# How a helical minibinder meets holin

The starting design was a 63-residue minibinder that laid two helices against a largely helical target, holin. The structures and outcomes described here all came from computation, so they are plausible predictions that no experiment has checked.

Target sequence: MKKKLKHFFLETKTGKWIMKSLAVLNTLEGVIHLVVAGVGAWGLIDIQAYDIRAWTPVVENFIFGIFSILTGYALGSTGHHHG

Starting binder: SLIPFIYSILQINANMLKIVLPVIKEAKEDGGDDDDDDVIKLLEIQIEHLEEVLEKLKRAMAA

Backbone model:
């Protein structure tokens, strides 16, 4: 079962297209998280809300954004390079 | 609202990562590369992140 899935996703043209689409999806999600973090930070600075609990969602979106973009990069790099 | 649409997209992303993760693990075991360990850990972290976001969206839809 898993070897057939490995062949499908890594070696067939359709599976590679699915992997690239998934890479784009994760990268886009990451960009959205970063935009949300930026808008949130802007709003908090505008009202001078410097309480650490108010900034938790900003930090979370920033971290999630970074990991989502890295995931997209890792998925997009799969099968592209020798070595 | 767009919340149910976003929930569906993120659920698809999480489900696909859960399907792809064991594929990448099997490929690593067949051809073993230490850099692949980092990719596997990253995918595991990303799945956890998506589950957290999905839970928050689920609560927002229930309100």
């Amino acid at each position: 079962m898993k070897k057939k899935l490995k062949h499908f996703f890594l070696e067939t043209k359709t599976g590679k297209w699915i992997m690239k689409s998934l890479a784009v999806l994760n990268t886009l999600e990451g960009v959205i998280h970063l935009v949300v973090a930026g808008v949130g930070a802007w709003g908090l600075i505008d009202i001078q809300a410097y309480d650490i609990r108010a900034w938790t969602p900003v930090v979370e979106n920033f971290i999630f954004g970074i990991f989502s973009i890295l995931t997209g990069y890792a998925l997009g790099s799969t099968g592209h390079h020798h070595g | 609202s767009l919340i149910p649409f976003i929930y569906s997209i993120l659920q698809i992303n999480a489900n696909m990562l859960k399907i792809v993760l064991p594929v990448i693990k099997e490929a690593k075991e067949d051809g073993g590369d230490d850099d692949d360990d980092d990719v596997i850990k990253l995918l595991e972290i990303q799945i956890e992140h998506l589950e957290e976001v999905l839970e928050k969206l689920k609560r927002a839809m229930a309100a």

Along the binder's first helix, M16, L17, I19, V20 and V23 covered a hydrophobic stretch of the target that included F9, M19 and L22. On the second helix, L42, I45 and V53 lay against the target's F67 and F64. In the middle, binder N13, Q46 and H49 hydrogen-bonded to a polar patch formed by target N26, E29 and S68. At opposite ends, salt bridges joined binder D30 to target K6 and binder K56 to target E60.

Each variant was made from, and compared with, the best design so far, which we will call the template. Edits always refer to the binder.

## The polar centre and its hydrophobic flank

The first variant combined I19V, D30S and Q46E, and predicted binding was greatly reduced. The model could not place it reliably, leaving only the old contacts as a guide. I19 had rested on target F9, D30 had paired with target K6, and Q46 had hydrogen-bonded to target N26, E29 and S68. A glutamate beside E29 would probably be repelled, though any of the edits could have contributed.

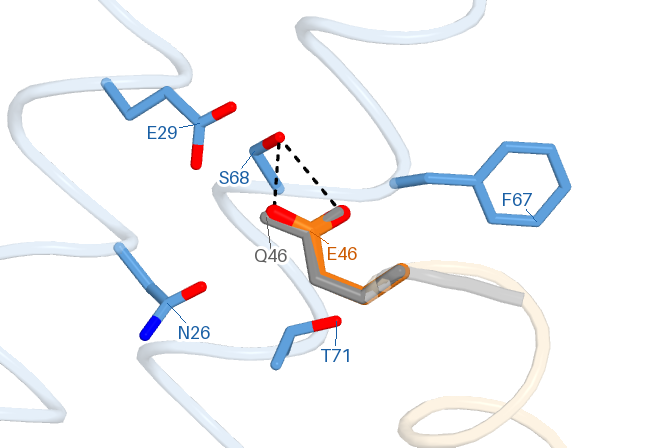
Q46E, with the old side chain in gray, the new one in orange, and target N26, E29, F67, S68 and T71 in blue. These views use one predicted model apiece and draw its polar contacts as dashes; the text follows the consensus of the predictions, so the two can differ.

Q46N, on its own, was predicted to diminish binding. Asparagine offers the same amide as glutamine on a chain one carbon shorter. It still reached target N26 but lost the hydrogen bonds to E29 and S68, as did nearby binder H49. Reach evidently mattered here.

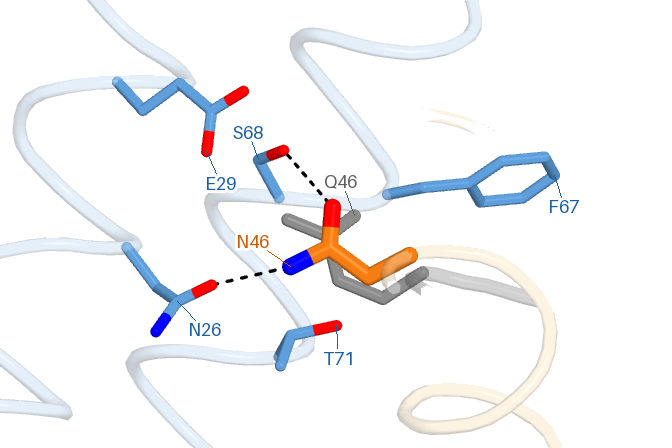
Q46N among target N26, E29, S68 and T71.

With L17I, L42E and L43Y together, predicted binding was sharply reduced, and no dependable complex emerged. L17 had touched target L22, L43 had touched target L75, and L42 had nestled against target F67, L70 and T71. Burying a charge on that mostly greasy surface was one likely cost.

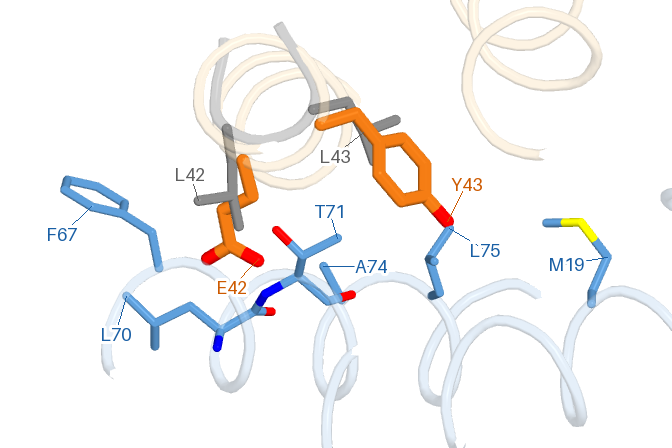
L42E and L43Y, laid onto the template's pose, with target F67, L70, T71 and L75.

## The edges of the interface

E52K left predicted binding unchanged. Glutamate and lysine alike only grazed target F64 from the second helix, which probably explains why reversing the charge mattered so little. The edit was not kept.

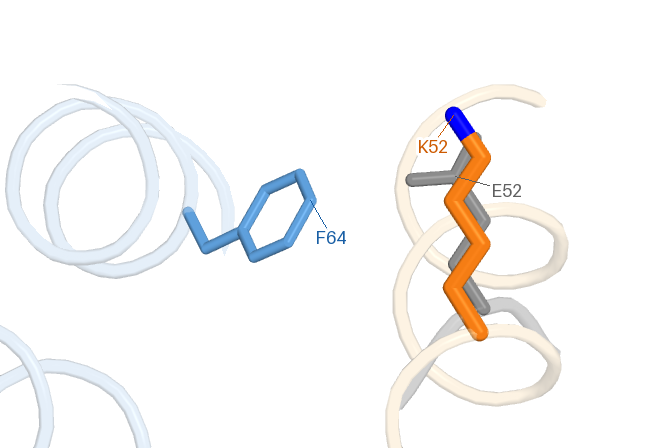
E52K beside target F64.

When E26L accompanied E52K, predicted binding was again unchanged. On the first helix, E26 had leaned on target K6, and leucine spread across K2 and K3 as well. K52 stayed peripheral, while binder H49 lost its hydrogen bond to target E29. Touching more of the target brought no net benefit.

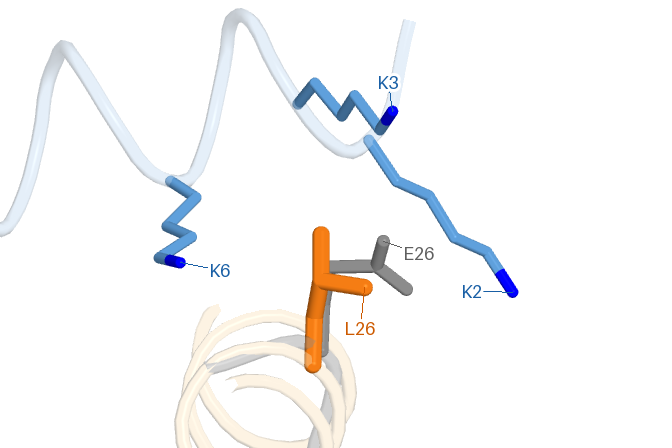
E26L with target K2, K3 and K6.

## The face of the first helix

A variant carrying N13I, P22Y and V53W was predicted to diminish binding severely, and its placement was uncertain. Isoleucine could not supply the hydrogen bonds that N13 had made to target N26 and E29. The other edits put large rings where smaller residues had met target K2 and F64, so the cause could not be isolated.

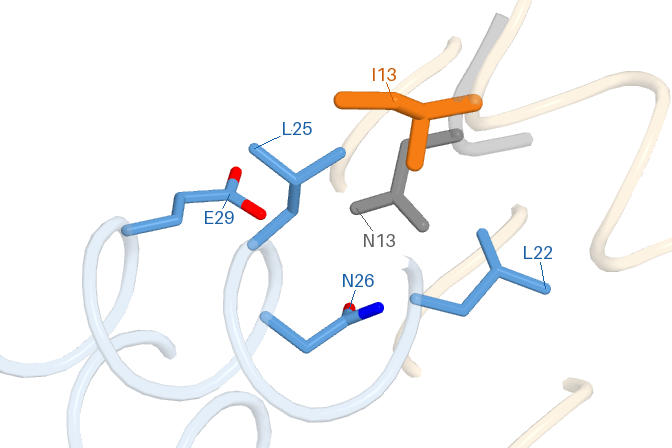
N13I with target L22, L25, N26 and E29.

Predicted binding was also reduced by V20T alone. Threonine has nearly the shape of valine, and both touched target M19, so the contacts did not explain the loss. Presumably the new hydroxyl gave up water without finding a partner in these hydrophobic surroundings.

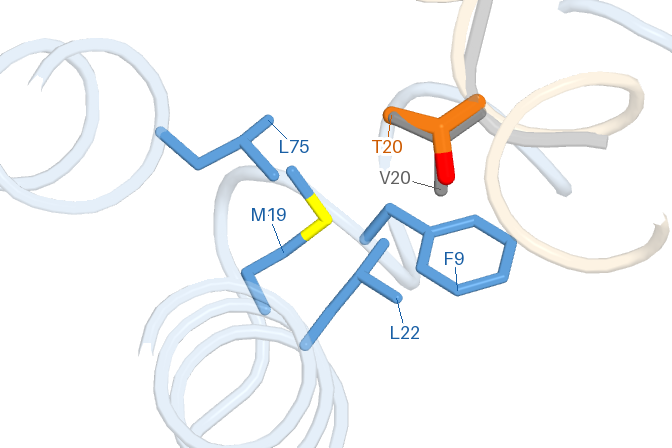
V20T among target F9, M19, L22 and L75.

Pairing L17N with V23A greatly reduced predicted binding and gave no trustworthy arrangement of the chains. L17 had lain against target L22, and V23 among target L5, K6, F9 and L10. Making one polar and the other smaller may have stripped away too much hydrophobic surface. The starting design remained the template.

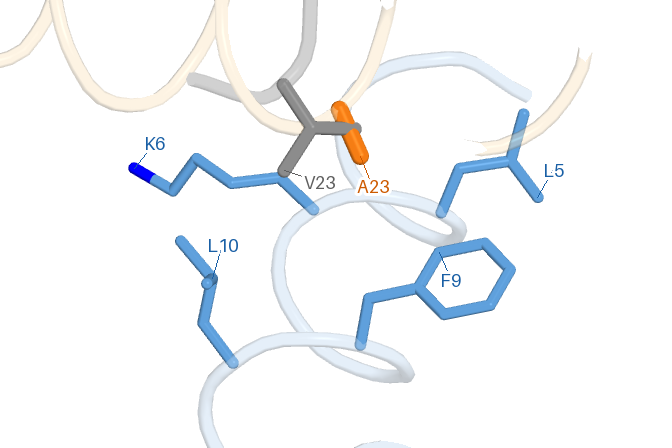
V23A with target L5, K6, F9 and L10.

V23A then appeared with D36Y and T's substitution for valine at position 39, V39T, and predicted binding was improved. Alanine kept only the contact with target L5. On the second helix, Y36 brushed target L10 and T78, where aspartate had made no lasting contact, and T39 stayed on target A74. These modest shifts did not clearly explain the gain, but alanine's acceptability here cast suspicion on L17N in the previous variant. All three edits entered the template.

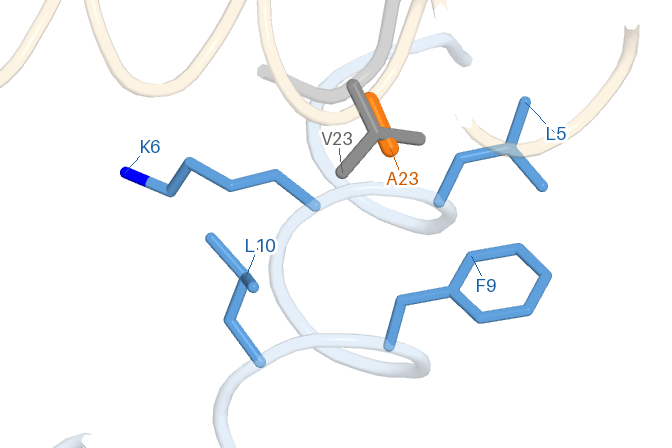
V23A facing target L5, K6, F9 and L10.

I9Y together with E26Q was predicted to diminish binding. Y9 stayed against target L25 and added a hydrogen bond to its backbone, while Q26 lacked the one that E26 now made to the backbone of target K3. Since leucine had been tolerated at position 26 earlier, that loss was an uncertain explanation.

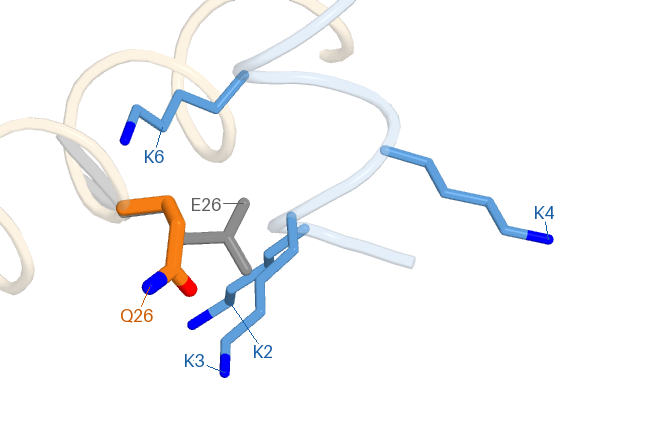
E26Q near target K2, K3, K4 and K6.

## From the polar centre to the aromatic patch

The combination of T39V, Q46V and E52P left predicted binding far lower. Position 39 simply regained its original valine, still on target A74. V46 touched target F67 but could make none of glutamine's central hydrogen bonds, and proline probably strained the second helix. The salt bridge from binder K56 to target E60 disappeared too.

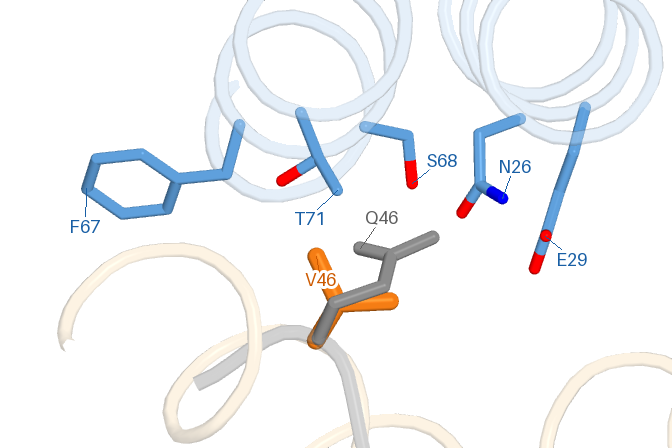
Q46V with target N26, E29, F67, S68 and T71.

The single edit L10Y was predicted to boost binding. Like leucine, tyrosine lay against target E29 from the first helix, but it also hydrogen-bonded to target H33. A ring tipped with a hydroxyl seemed well suited to this partly polar spot, preserving the packing while reaching a new partner. Y10 was carried forward.

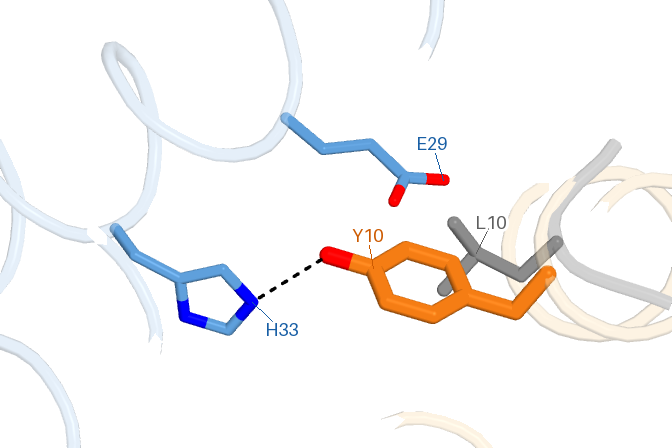
L10Y beside target E29 and H33.

G31E and V53F came next, and predicted binding was improved. Where glycine had made no stable contact, E31 formed a salt bridge with target K6 and a hydrogen bond to target H82. At the other end, F53 extended valine's contact with target F64 to H33, and binder Y10 and L50 also closed onto F64. Either the charge pairing or the aromatic cluster could have been responsible, and both edits joined the template.

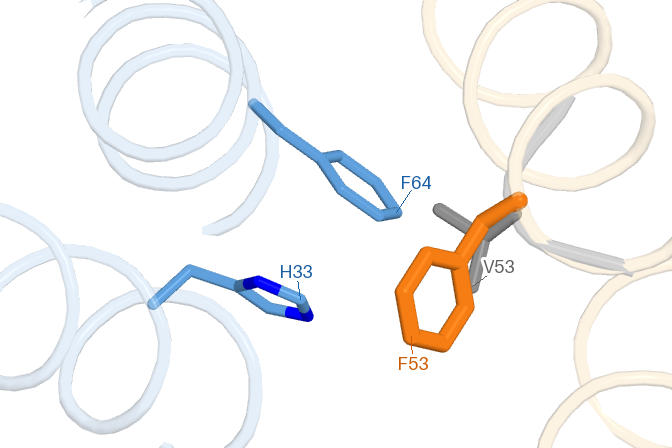
V53F beside target H33 and F64.

## The second helix and the charged ends

Together, E31P, L43F and K56R were predicted to diminish binding strongly. F43 settled onto target T71, A74 and L75, a surface leucine had only skimmed in this template, and R56 preserved the salt bridge to target E60. Proline, however, gave up the links to target K6 and H82 and may have distorted the end of the first helix. The added packing did not rescue the variant.

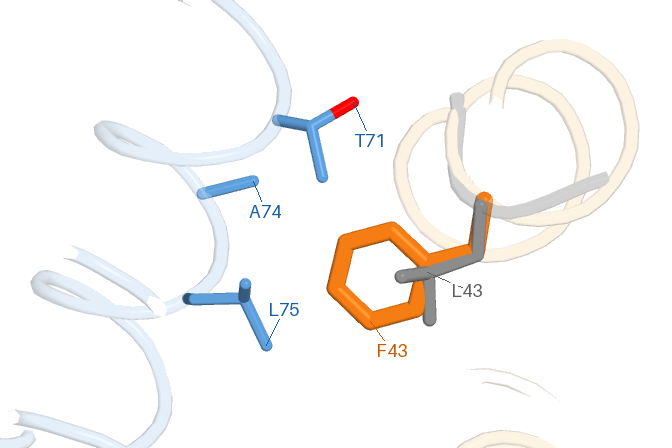
L43F with target T71, A74 and L75.

Predicted binding was unchanged by I24L, L43I and F53R. The first two preserved hydrophobic character and much the same contacts. R53 left target H33 but still lay along F64, and it hydrogen-bonded to target N61 and the backbone of E60. Those bonds may have compensated for the missing ring. The template stayed as it was.

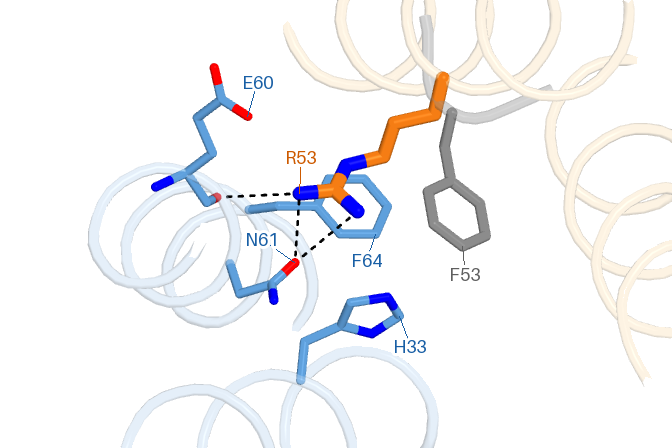
F53R among target H33, E60, N61 and F64.

H49N likewise made no appreciable difference to predicted binding and was not adopted. By now the histidine rested on target F64 and F67, without its original hydrogen bonds. Asparagine retained F64 alone, suggesting that this position's contact with F67 was dispensable.

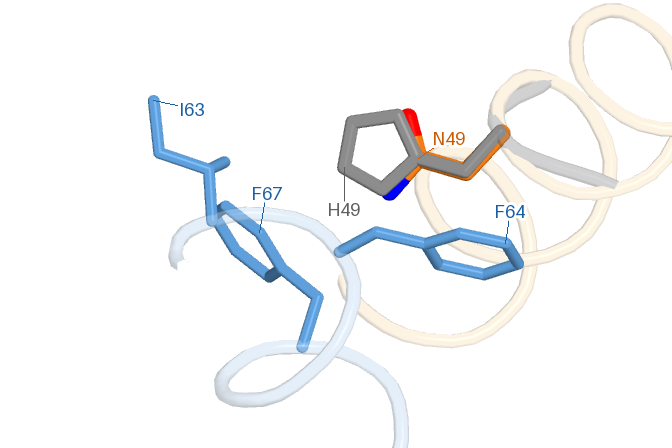
H49N near target I63, F64 and F67.

With A27Y and K56N, predicted binding was reduced. Y27 added target L10 to alanine's contact with K6, but neighbouring binder P22, A23 and E26 each lost contacts, as though the ring had crowded them. N56, shorter and uncharged, lost the salt bridge to target E60. Either change could have accounted for the decline.

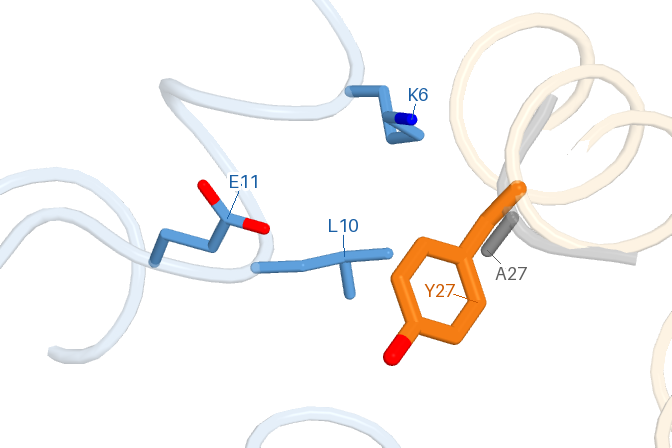
A27Y with target K6, L10 and E11.

D30K combined with F53H was predicted to diminish binding by a wide margin. K30 replaced a salt bridge to target K6 with a like charge that scarcely met target K4 and K6. H53 held on to target F64 but not H33, and binder Y10 shifted its packing from F64 to H33. Repulsion and a loosened aromatic cluster were both plausible causes.

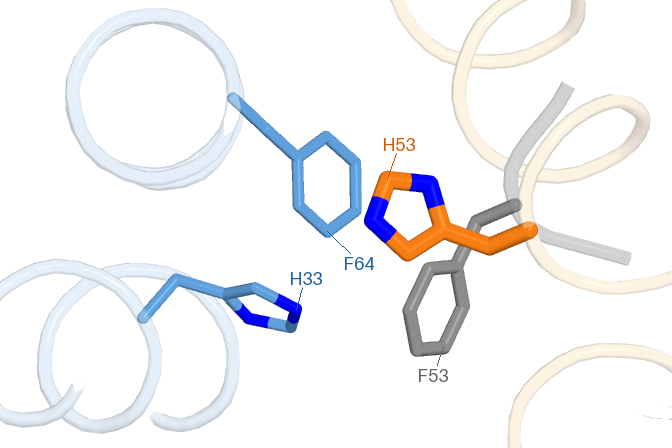
F53H beside target H33 and F64.

## The whole interface

The best design carried L10Y, V23A, G31E, D36Y, V39T and V53F. Its predicted binding was greatly improved over the start, and its interface was modelled with confidence.

Final binder: SLIPFIYSIYQINANMLKIVLPAIKEAKEDEGDDDYDDTIKLLEIQIEHLEEFLEKLKRAMAA

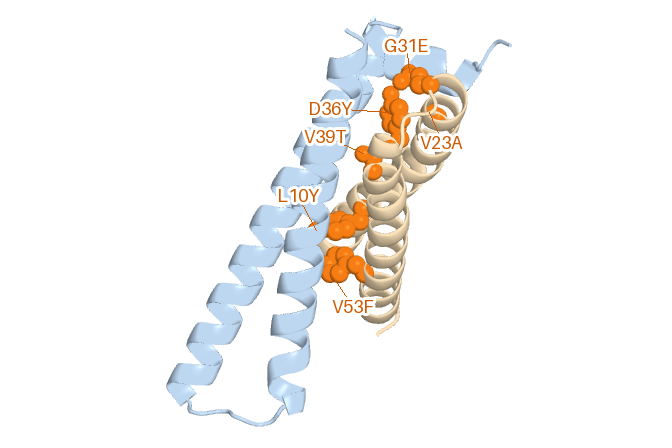
The final complex, with the target in pale blue, the binder in pale orange, and side chains that differ from the start as orange spheres.

So what did this target want from a binder? At the centre, the predictions favored neutral amides facing target N26, E29 and S68: glutamine at binder position 46 and, less certainly, asparagine at 13. Around them, they favored hydrophobic side chains, most clearly at binder position 20 and probably at 17 and 42. Near target H33 and F64, they favored tyrosine at binder position 10, alongside a large residue at 53, where variants with phenylalanine and arginine fared alike.

At the ends, the favored designs offered complementary charges, with acids at binder positions 30 and 31 for target K6 and a base at 56 for target E60, although that evidence came from combined edits. The predictions argued most directly against shortening binder Q46 or making V20 polar. More tentatively, they argued against charge on the hydrophobic face, new prolines in the helices, and a positive side chain facing the target's lysines.